# A minibinder for an SMI1/KNR4 family protein

The target was an SMI1/KNR4 family protein from Actinomycetes.

Target sequence: MADQLSLTGVPALGAVSVDLLDAYRFEDGEGFPPSYRRLVSRAGFCRLFGLWLVYPPARDGYADGWQHRAAHLTDRFRATYQDGQAEGFDWMVEPDGDWPVARRLVVFAFSENGDALLWDPSTRTDGELAVWCSTGLDALTLLGSSLTDALPRVRELSGPFAERAPADLECLTPARTDG

Starting binder sequence: MITYRLLIQVGKEILTFTLTDDDFDDEDEAVERIREVVLERVEEVGDEEVARSAARQLRNVRNWFDAMR

Here is the predicted structure of the unmutated complex.
């Protein structure tokens, strides 16, 4: 599925950190999911279905990367959900989630209208991690057991943005780090 | 100059806002400008479901600013 996505533009693969892509380990001792590895190795920093910015492991000097932008997004996601839990805003984890899930989720993609795609690192199966969506920080929806399995749901969530995109994946130039 | 895209759907139309570092330095003004443009287009369409969808997306605009900063 992920290998079948159409692609346009010139991938900024020089900005991708192959060292980090190969060396990074989640708490379970395993690396990035194979589906994500294939996607970012092919497209680098990219827009998926006309809407979702996917953050590869980035070389030093690039802001649009897993260890930079995505890590920042994870911190903000967790802080927001922690505040929501303290306020009793239980709808924020519905329909599929709960507060323990919210505390585990890590961001790997962010939409150009403010939603997140996230992994649950505790769900490793055949190298893959379950993919969730947080719509407007007002919901948690389980999309699939892997990025590949989740792609039809991600495309559906993308709606008219996907219909108007020039390709499934648009290669982007990552921003330089200075903020 | 670095530019960023914010996308908001209003009915069948996708509004694209091209933002710069200056907009991030003056976020409140930028958010109000985005809100005004979106709500004007919502009024032109005159559909309750379009209005609800736009309102939900507008609530997410500050999250987008925080994320892209």
């Amino acid at each position: 599925m992920a290998d079948q996505l159409s692609l346009t533009g010139v991938p900024a693969l020089g900005a991708v950190s192959v060292d980090l892509l190969d060396a990074y380990r989640f708490e379970d001792g395993e690396g990035f999911p194979p589906s994500y590895r294939r996607l970012v190795s092919r497209a680098g920093f990219c827009r998926l279905f006309g809407l979702w910015l996917v953050y590869p492991p980035a070389r030093d000097g690039y802001a649009d990367g897993w260890q930079h932008r995505a890590a920042h997004l994870t911190d903000r996601f967790r802080a927001t959900y922690q505040d929501g839990q303290a306020e009793g805003f239980d709808w924020m984890v519905e329909p599929d989630g709960d507060w323990p899930v919210a505390r585990r989720l890590v961001v790997f993609a962010f939409s150009e209208n403010g939603d997140a795609l996230l992994w649950d690192p505790s769900t490793r199966t055949d190298g893959e991690l379950a993919v969730w969506c947080s719509t407007g920080l007002d919901a948690l929806t389980l999309l699939g057991s892997s990025l590949t399995d989740a792609l039809p749901r991600v495309r559906e969530l993308s709606g008219p943005f996907a219909e108007r995109a020039p390709a499934d994946l648009e290669c982007l130039t990552p921003a330089r780090t200075d903020g | 100059m670095i530019t960023y895209r914010l996308l908001i759907q209003v009915g069948k139309e996708i509004l694209t806002f091209t933002l710069t570092d200056d907009d991030f330095d003056d976020e409140d003004e930028a958010v109000e400008r985005i809100r005004e443009v979106v709500l004007e287009r919502v009024e032109e369409v005159g559909d309750e479901e379009v209005a609800r969808s736009a309102a939900r997306q507008l609530r997410n605009v500050r999250n987008w600013f925080d994320a892209m900063r």

All structures and the effects of all edits were inferred from computed predictions, not measured.

## The binder's helices and strands

The first mutant carried E49D, which shortened Glu49, a residue in the binder's third helix with no lasting contact with the target. Predicted affinity was essentially unchanged, and the starting design remained the current lead. Asp49 made no contact either, and although binder Met68 lost its packing against target Leu53, this had no evident cost.

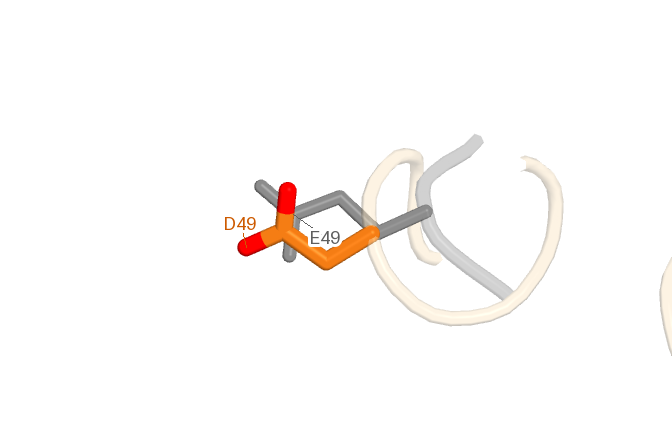
The E49D site, with no target residue near enough to draw; in close-ups the old side chain is gray, the new one orange and any target residues blue. In every panel, a dashed line is a polar contact in that particular model; the text follows the consensus of the predictions, so the two can differ.

L15I/V37E altered Leu15 in the binder's second strand and Val37 in its second helix, neither of which engaged the target. The modelled interface was about as good as before, and the edits were not kept. Both new residues stayed out of contact, while binder Asp66 lost a backbone hydrogen bond to target His72 and binder Ala67 lost its packing with target Leu73.

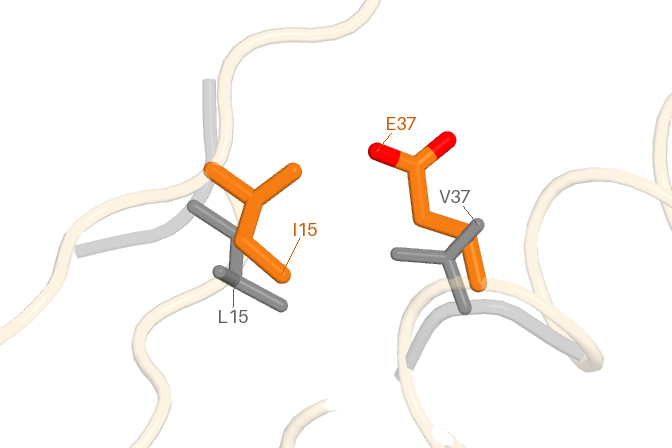
The L15I/V37E edits, with no target residue close enough to appear.

A67I enlarged Ala67, near the end of the binder's third helix. The alanine had rested against target Leu73 and Phe110 and made a backbone hydrogen bond to target Arg69. Predicted affinity decreased, and the edit was discarded. No reliable binding geometry emerged, but a plausible inference is that branched isoleucine was too bulky for a spot where the helix lay close to the target.

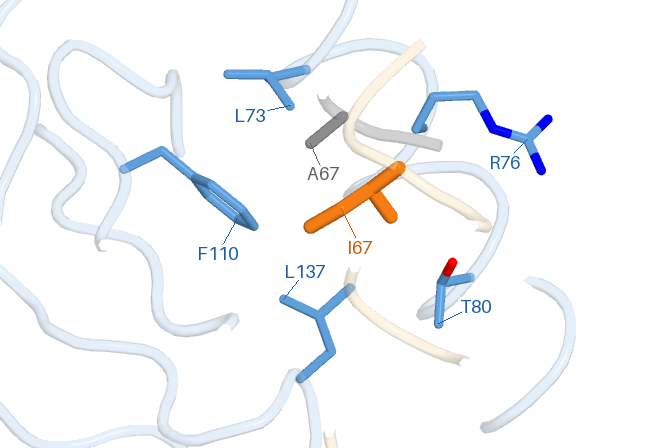
A67I beside target Leu73, Arg76, Thr80, Phe110 and Leu137.

N60T/N63S replaced two asparagines on the same helix. Binder Asn60 had hydrogen-bonded to target Asp115 and the backbone of Asn113 and Gly114, and had lain against Gly114 and Gly136; binder Asn63 had touched target Leu137. The modelled interface deteriorated, so both asparagines stayed. The mutant could not be placed with confidence. Short hydroxyl side chains may have failed to reproduce the reach and bonding of the amides, though neither edit could be blamed individually.

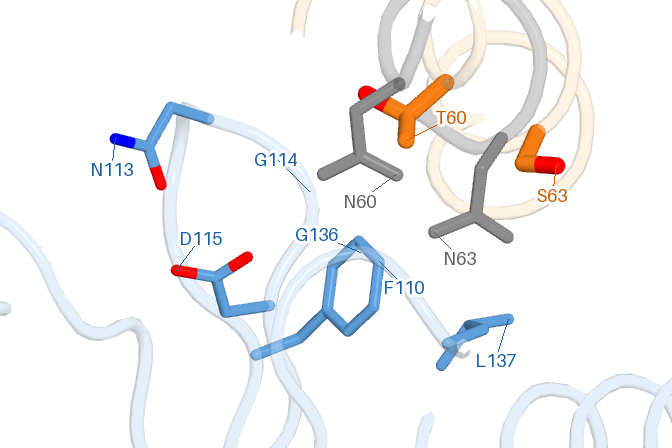
N60T/N63S with target Asn113, Gly114, Asp115, Gly136 and Leu137.

L7V/I14Y changed both strands. Binder Leu7 had shared a backbone-to-backbone hydrogen bond with target Glu112 and packed against Glu112 and Phe161, while binder Ile14 had met target Pro160, Phe161 and Arg164. The result was a decrease in predicted affinity, and the current lead stood. The bound arrangement was too uncertain to interpret. The large tyrosine ring may have fitted poorly where isoleucine had sat, but a cost from valine could not be excluded.

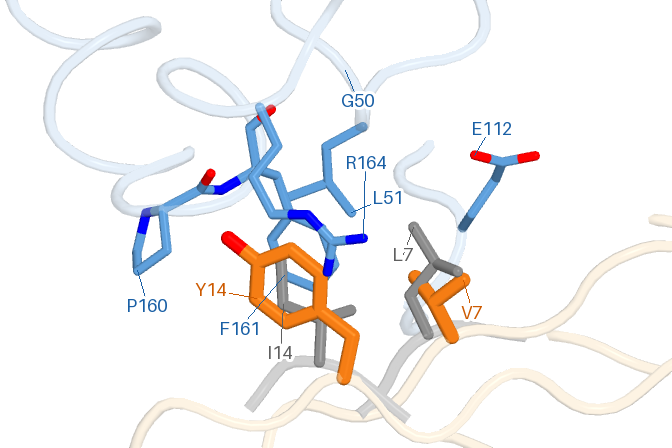
L7V/I14Y near target Glu112, Pro160, Phe161 and Arg164.

V42L/E49D combined an edit at Val42, in the binder's second helix, with the earlier one at Glu49. Neither residue had made a persistent contact with the target. Predicted affinity held level, and the pair was not adopted. The replacements also lay outside the interface, and, as with E49D alone, binder Met68 no longer packed against target Leu53.

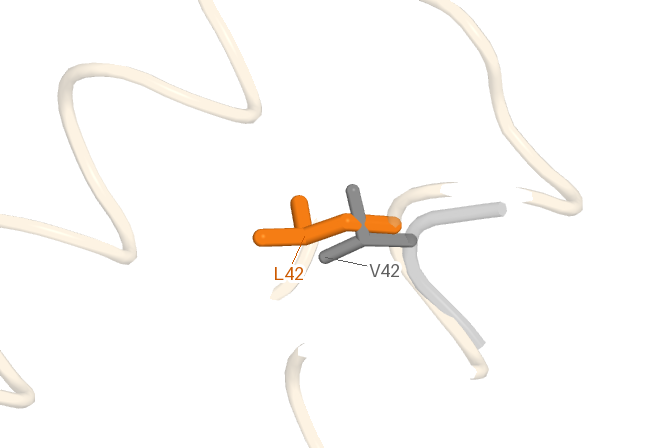
The V42L site, with no target residue within drawing range.

## The binder's ends and the target's arginines

I2R/A67G edited both ends of the binder. Ile2, in the opening loop, had no regular partner, whereas Ala67 had touched target Leu73 and Phe110 and bonded through its backbone to target Arg69. Predicted affinity increased greatly, and this mutant became the current lead.

Binder Arg2 formed a salt bridge with target Asp64 and packed against Ala175, despite lying near the like charge of target Arg69. Binder Gly67 kept the backbone bond but gave up the alanine's packing. Nearby, binder Trp64 gained contact with target Gly114, and binder Met68 with target Phe110. The long, charged arginine probably supplied an extra anchor, and removing a methyl group may have let the helix settle more closely, in keeping with the A67I result. The share of each edit remained unknown.

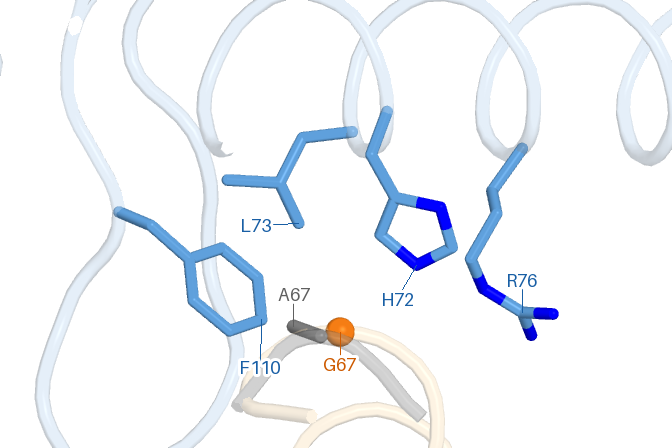
A67G facing target His72, Leu73, Arg76 and Phe110.

N63S/D66N was made on this new background. Binder Asn63 had hydrogen-bonded to the backbone of target Gly114 and touched Leu137. Binder Asp66 had packed against target Arg76, formed a salt bridge with it and made a backbone hydrogen bond to target His72. The modelled interface deteriorated sharply, and the mutant was dropped. Ser63 bonded to the backbone of target Gly114 and Gly136 and packed on Gly136 instead of Leu137. Asn66 made only a backbone bond to target Arg76, and binder Asn60 lost its packing with target Gly114. Losing the salt bridge was a likely cause, although N63S had now appeared in two unfavorable mutants and may have contributed.

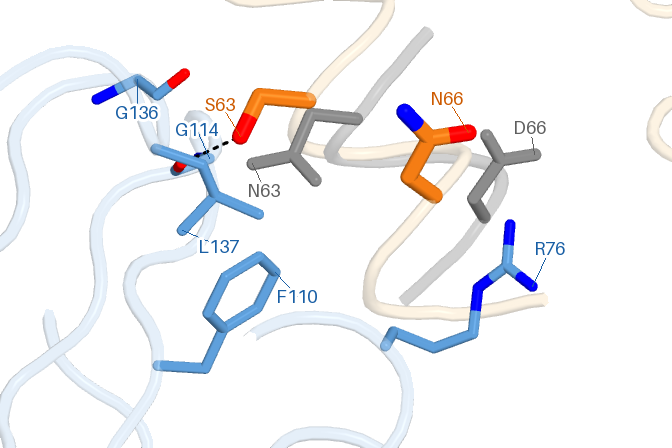
N63S/D66N with target Arg76, Phe110, Gly114, Gly136 and Leu137.

T16E placed an acid on the binder's second strand, where Thr16 had made no consistent contact. The modelled interface improved, and the edit joined I2R/A67G in the current lead. Glu16 formed a salt bridge with target Arg164, and binder Ile14 regained its packing against target Pro160. Glutamate apparently offered both the length and the charge to engage an arginine that threonine had left unused.

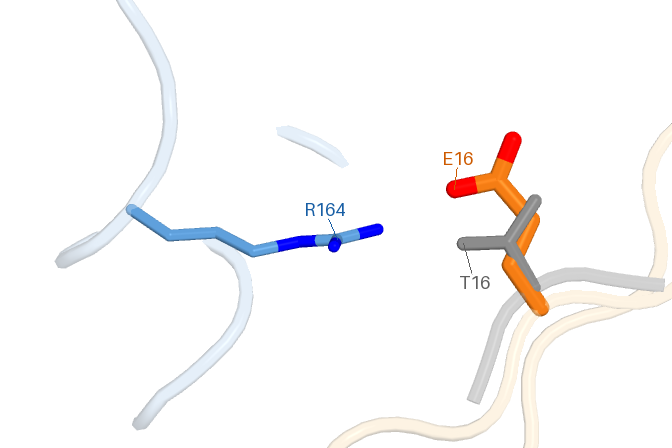
T16E next to target Arg164.

V37E was then tried alone, at a binder position that still had no partner on the target. There was no appreciable change in predicted affinity, and valine was retained. Unlike Glu16, Glu37 found nothing to pair with, which suggested that an added negative charge mattered according to where it was placed.

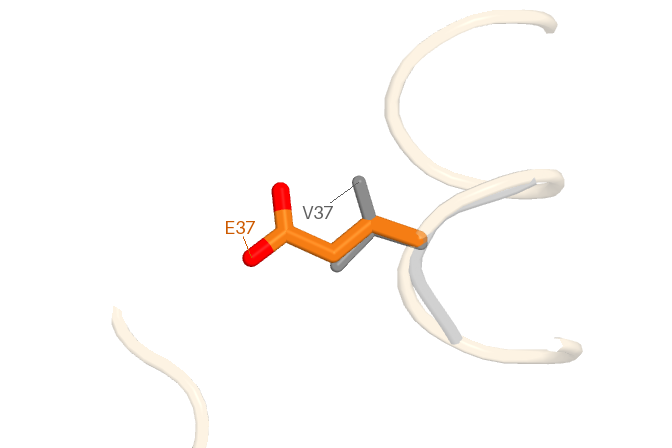
The V37E site, too far from the target for any of its residues to be drawn.

## The binder's C-terminus and first strand

D66Y/R69Y replaced binder Asp66, the partner of target Arg76 and His72, and the binder's terminal Arg69, which had made a backbone hydrogen bond to the target's own Arg69. Predicted affinity decreased steeply, leaving the current lead in place. Tyr69 preserved its backbone bond, but Tyr66 merely lay against target Arg76, without the salt bridge or the bond to His72. Together with the mutant containing D66N, this pointed to a need for negative charge at position 66, though neither mutant isolated it.

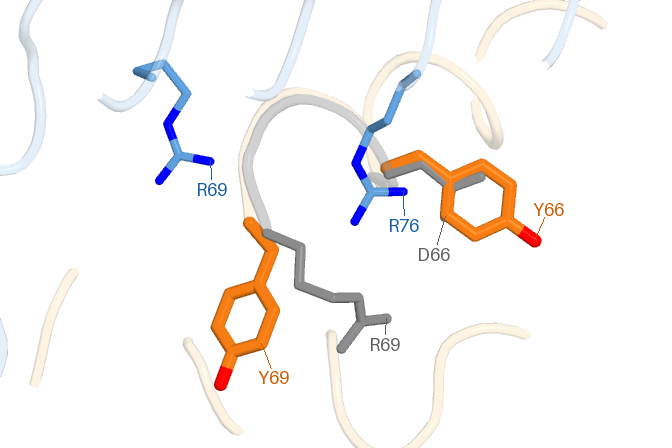
D66Y/R69Y beside target Arg69 and Arg76.

R5E/R69T paired another edit of the binder's backbone-bonded Arg69 with a charge reversal in the first strand. Binder Arg5 had formed a salt bridge with target Glu112, hydrogen-bonded to the backbone of Gly50 and packed against Arg47 and Glu112, while lying near the positive charges of target Arg47 and Arg164. A large deterioration of the modelled interface followed, and both edits were rejected. Glu5 only grazed target Glu112, and Thr69 scarcely reached target Arg69 and His72. The neighboring target arginines might have seemed to invite an acid at position 5, but pairing with Glu112 probably mattered more. The lost terminal bond may also have counted.

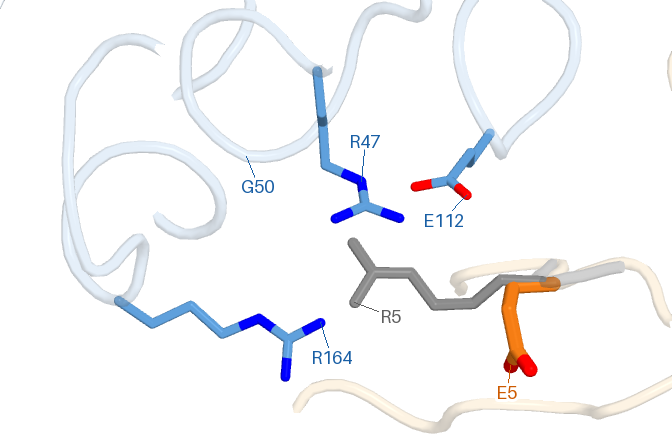
R5E among target Arg47, Gly50, Glu112 and Arg164.

R5Y/G67D removed the same binder Arg5, with its bonds to target Glu112 and Gly50, and added a side chain at binder Gly67, whose only contact had been the backbone bond to target Arg69. Predicted affinity decreased markedly, and the current lead was kept. The prediction gave no trustworthy arrangement of the two chains. Aspartate would plausibly be crowded and poorly solvated beside target Leu73 and Phe110, but losing Arg5 could also have explained the result.

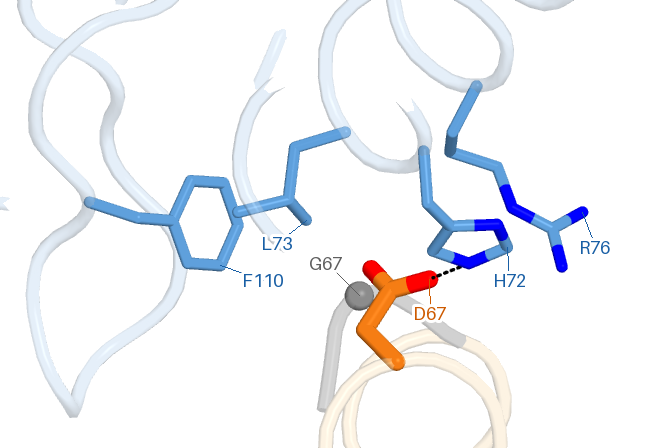
G67D near target His72, Leu73, Arg76 and Phe110.

L7S/Q57S introduced two serines. Binder Leu7 had packed against target Glu112 and Phe161 and bonded backbone to backbone with Glu112, while binder Gln57, in the third helix, had just brushed target Asn113. The modelled interface neither improved nor deteriorated noticeably, and the edits were not carried forward. Ser7 kept the backbone bond and the contact with Phe161, Ser57 had no stable partner, and binder Glu16 gained packing against target Arg164. Position 7 thus seemed to depend more on its main chain than on leucine's bulk.

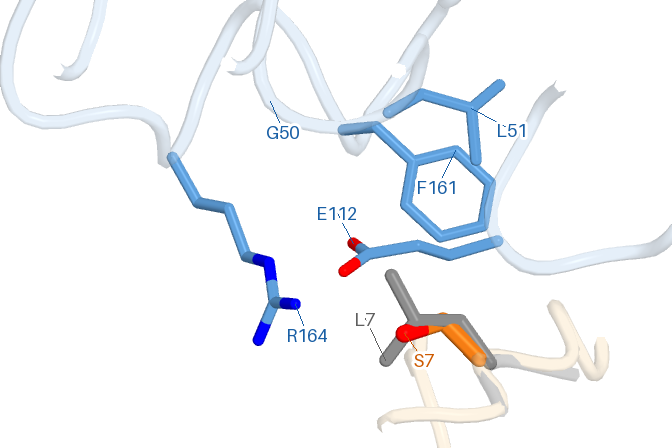
L7S with target Gly50, Leu51, Glu112, Phe161 and Arg164.

R5Y/R69I again exchanged binder Arg5, the partner of target Glu112, Gly50 and Arg47, along with binder Arg69, whose backbone bonded to target Arg69. The decrease in predicted affinity was large, and both arginines were retained. Ile69 maintained the backbone bond, whereas Tyr5 made only glancing contact with target Glu112. The lost contacts made position 5 the likelier cause, since tyrosine cannot form a salt bridge, although an effect of the terminal edit remained possible.

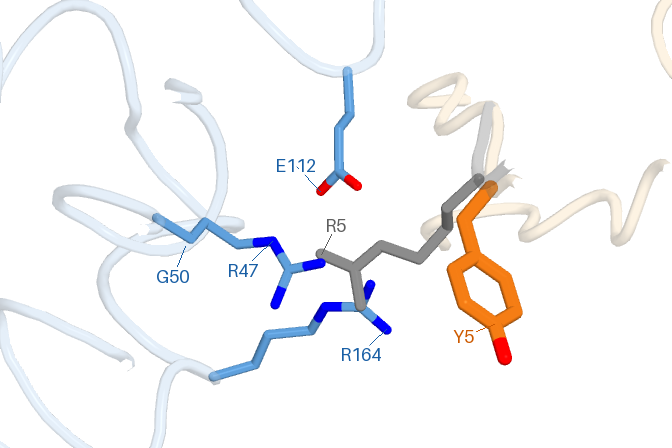
R5Y among target Arg47, Gly50, Glu112 and Arg164.

Q9W enlarged Gln9, a first-strand binder residue that had rested on target Pro160 and Phe161. The modelled interface deteriorated, and glutamine was kept. Trp9 touched the same two residues, so the contacts did not explain the difference. Aromatic rings often pack well against proline and phenylalanine, but that tendency brought no benefit here.

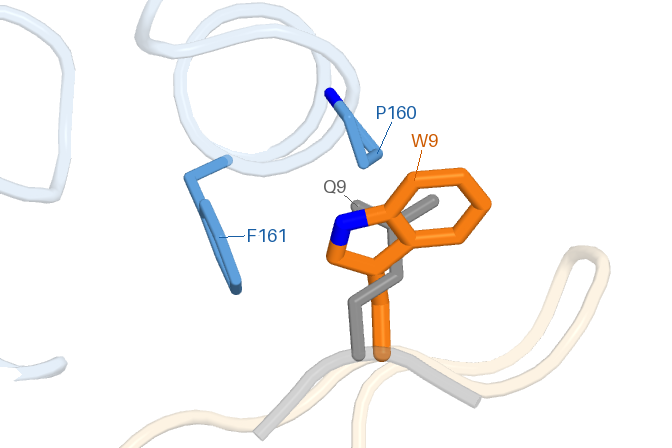
Q9W against target Pro160 and Phe161.

## The interface as a whole

The best design carried I2R/T16E/A67G. Its interface was modelled with confidence, and its predicted affinity was far higher than that of the starting design.

Final binder sequence: MRTYRLLIQVGKEILEFTLTDDDFDDEDEAVERIREVVLERVEEVGDEEVARSAARQLRNVRNWFDGMR

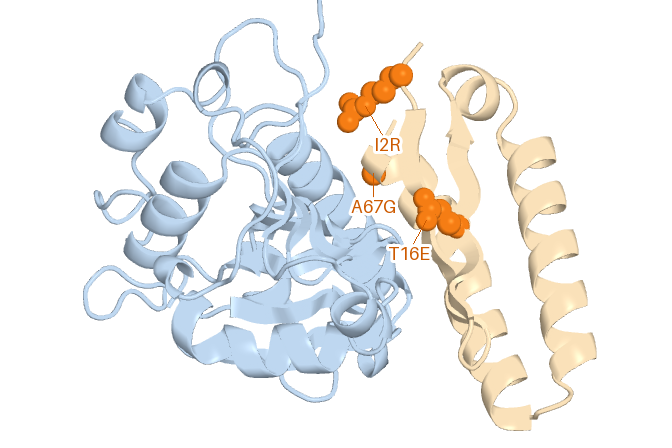
The final complex, with the target pale blue, the binder pale orange and the side chains that differ from the start as orange spheres.

The predictions favored a binder that met the target's charges at four points: binder Arg2 with target Asp64, Arg5 with target Glu112, Glu16 with target Arg164 and Asp66 with target Arg76. Only the benefit of Glu16 was isolated by a single edit; the other three were inferred from paired edits and their contacts.

On the third helix, the favored pattern was asparagine at 60 and 63 for hydrogen bonding around target Gly114, with a minimal residue at 67, glycine in the best design. Binder Trp64 and Met68, which were never varied, supplied packing, the former along target residues 112 to 114 and the latter on target Leu53 and Phe110. On the strands, the medium-sized Gln9 and Ile14 covered target Pro160 and Phe161, while position 7 provided a backbone bond to target Glu112 with either leucine or serine.

The predictions argued against isoleucine at binder position 67 and tryptophan at 9. Less directly, they disfavored removing the charges at 5 and 66, shortening the two asparagines, or placing tyrosine at 14 or aspartate at 67. Binder Arg69 made only a backbone bond, yet it was never replaced without a large loss, always alongside another edit, so keeping it was the cautious choice. Edits away from the interface left predicted affinity much as it was.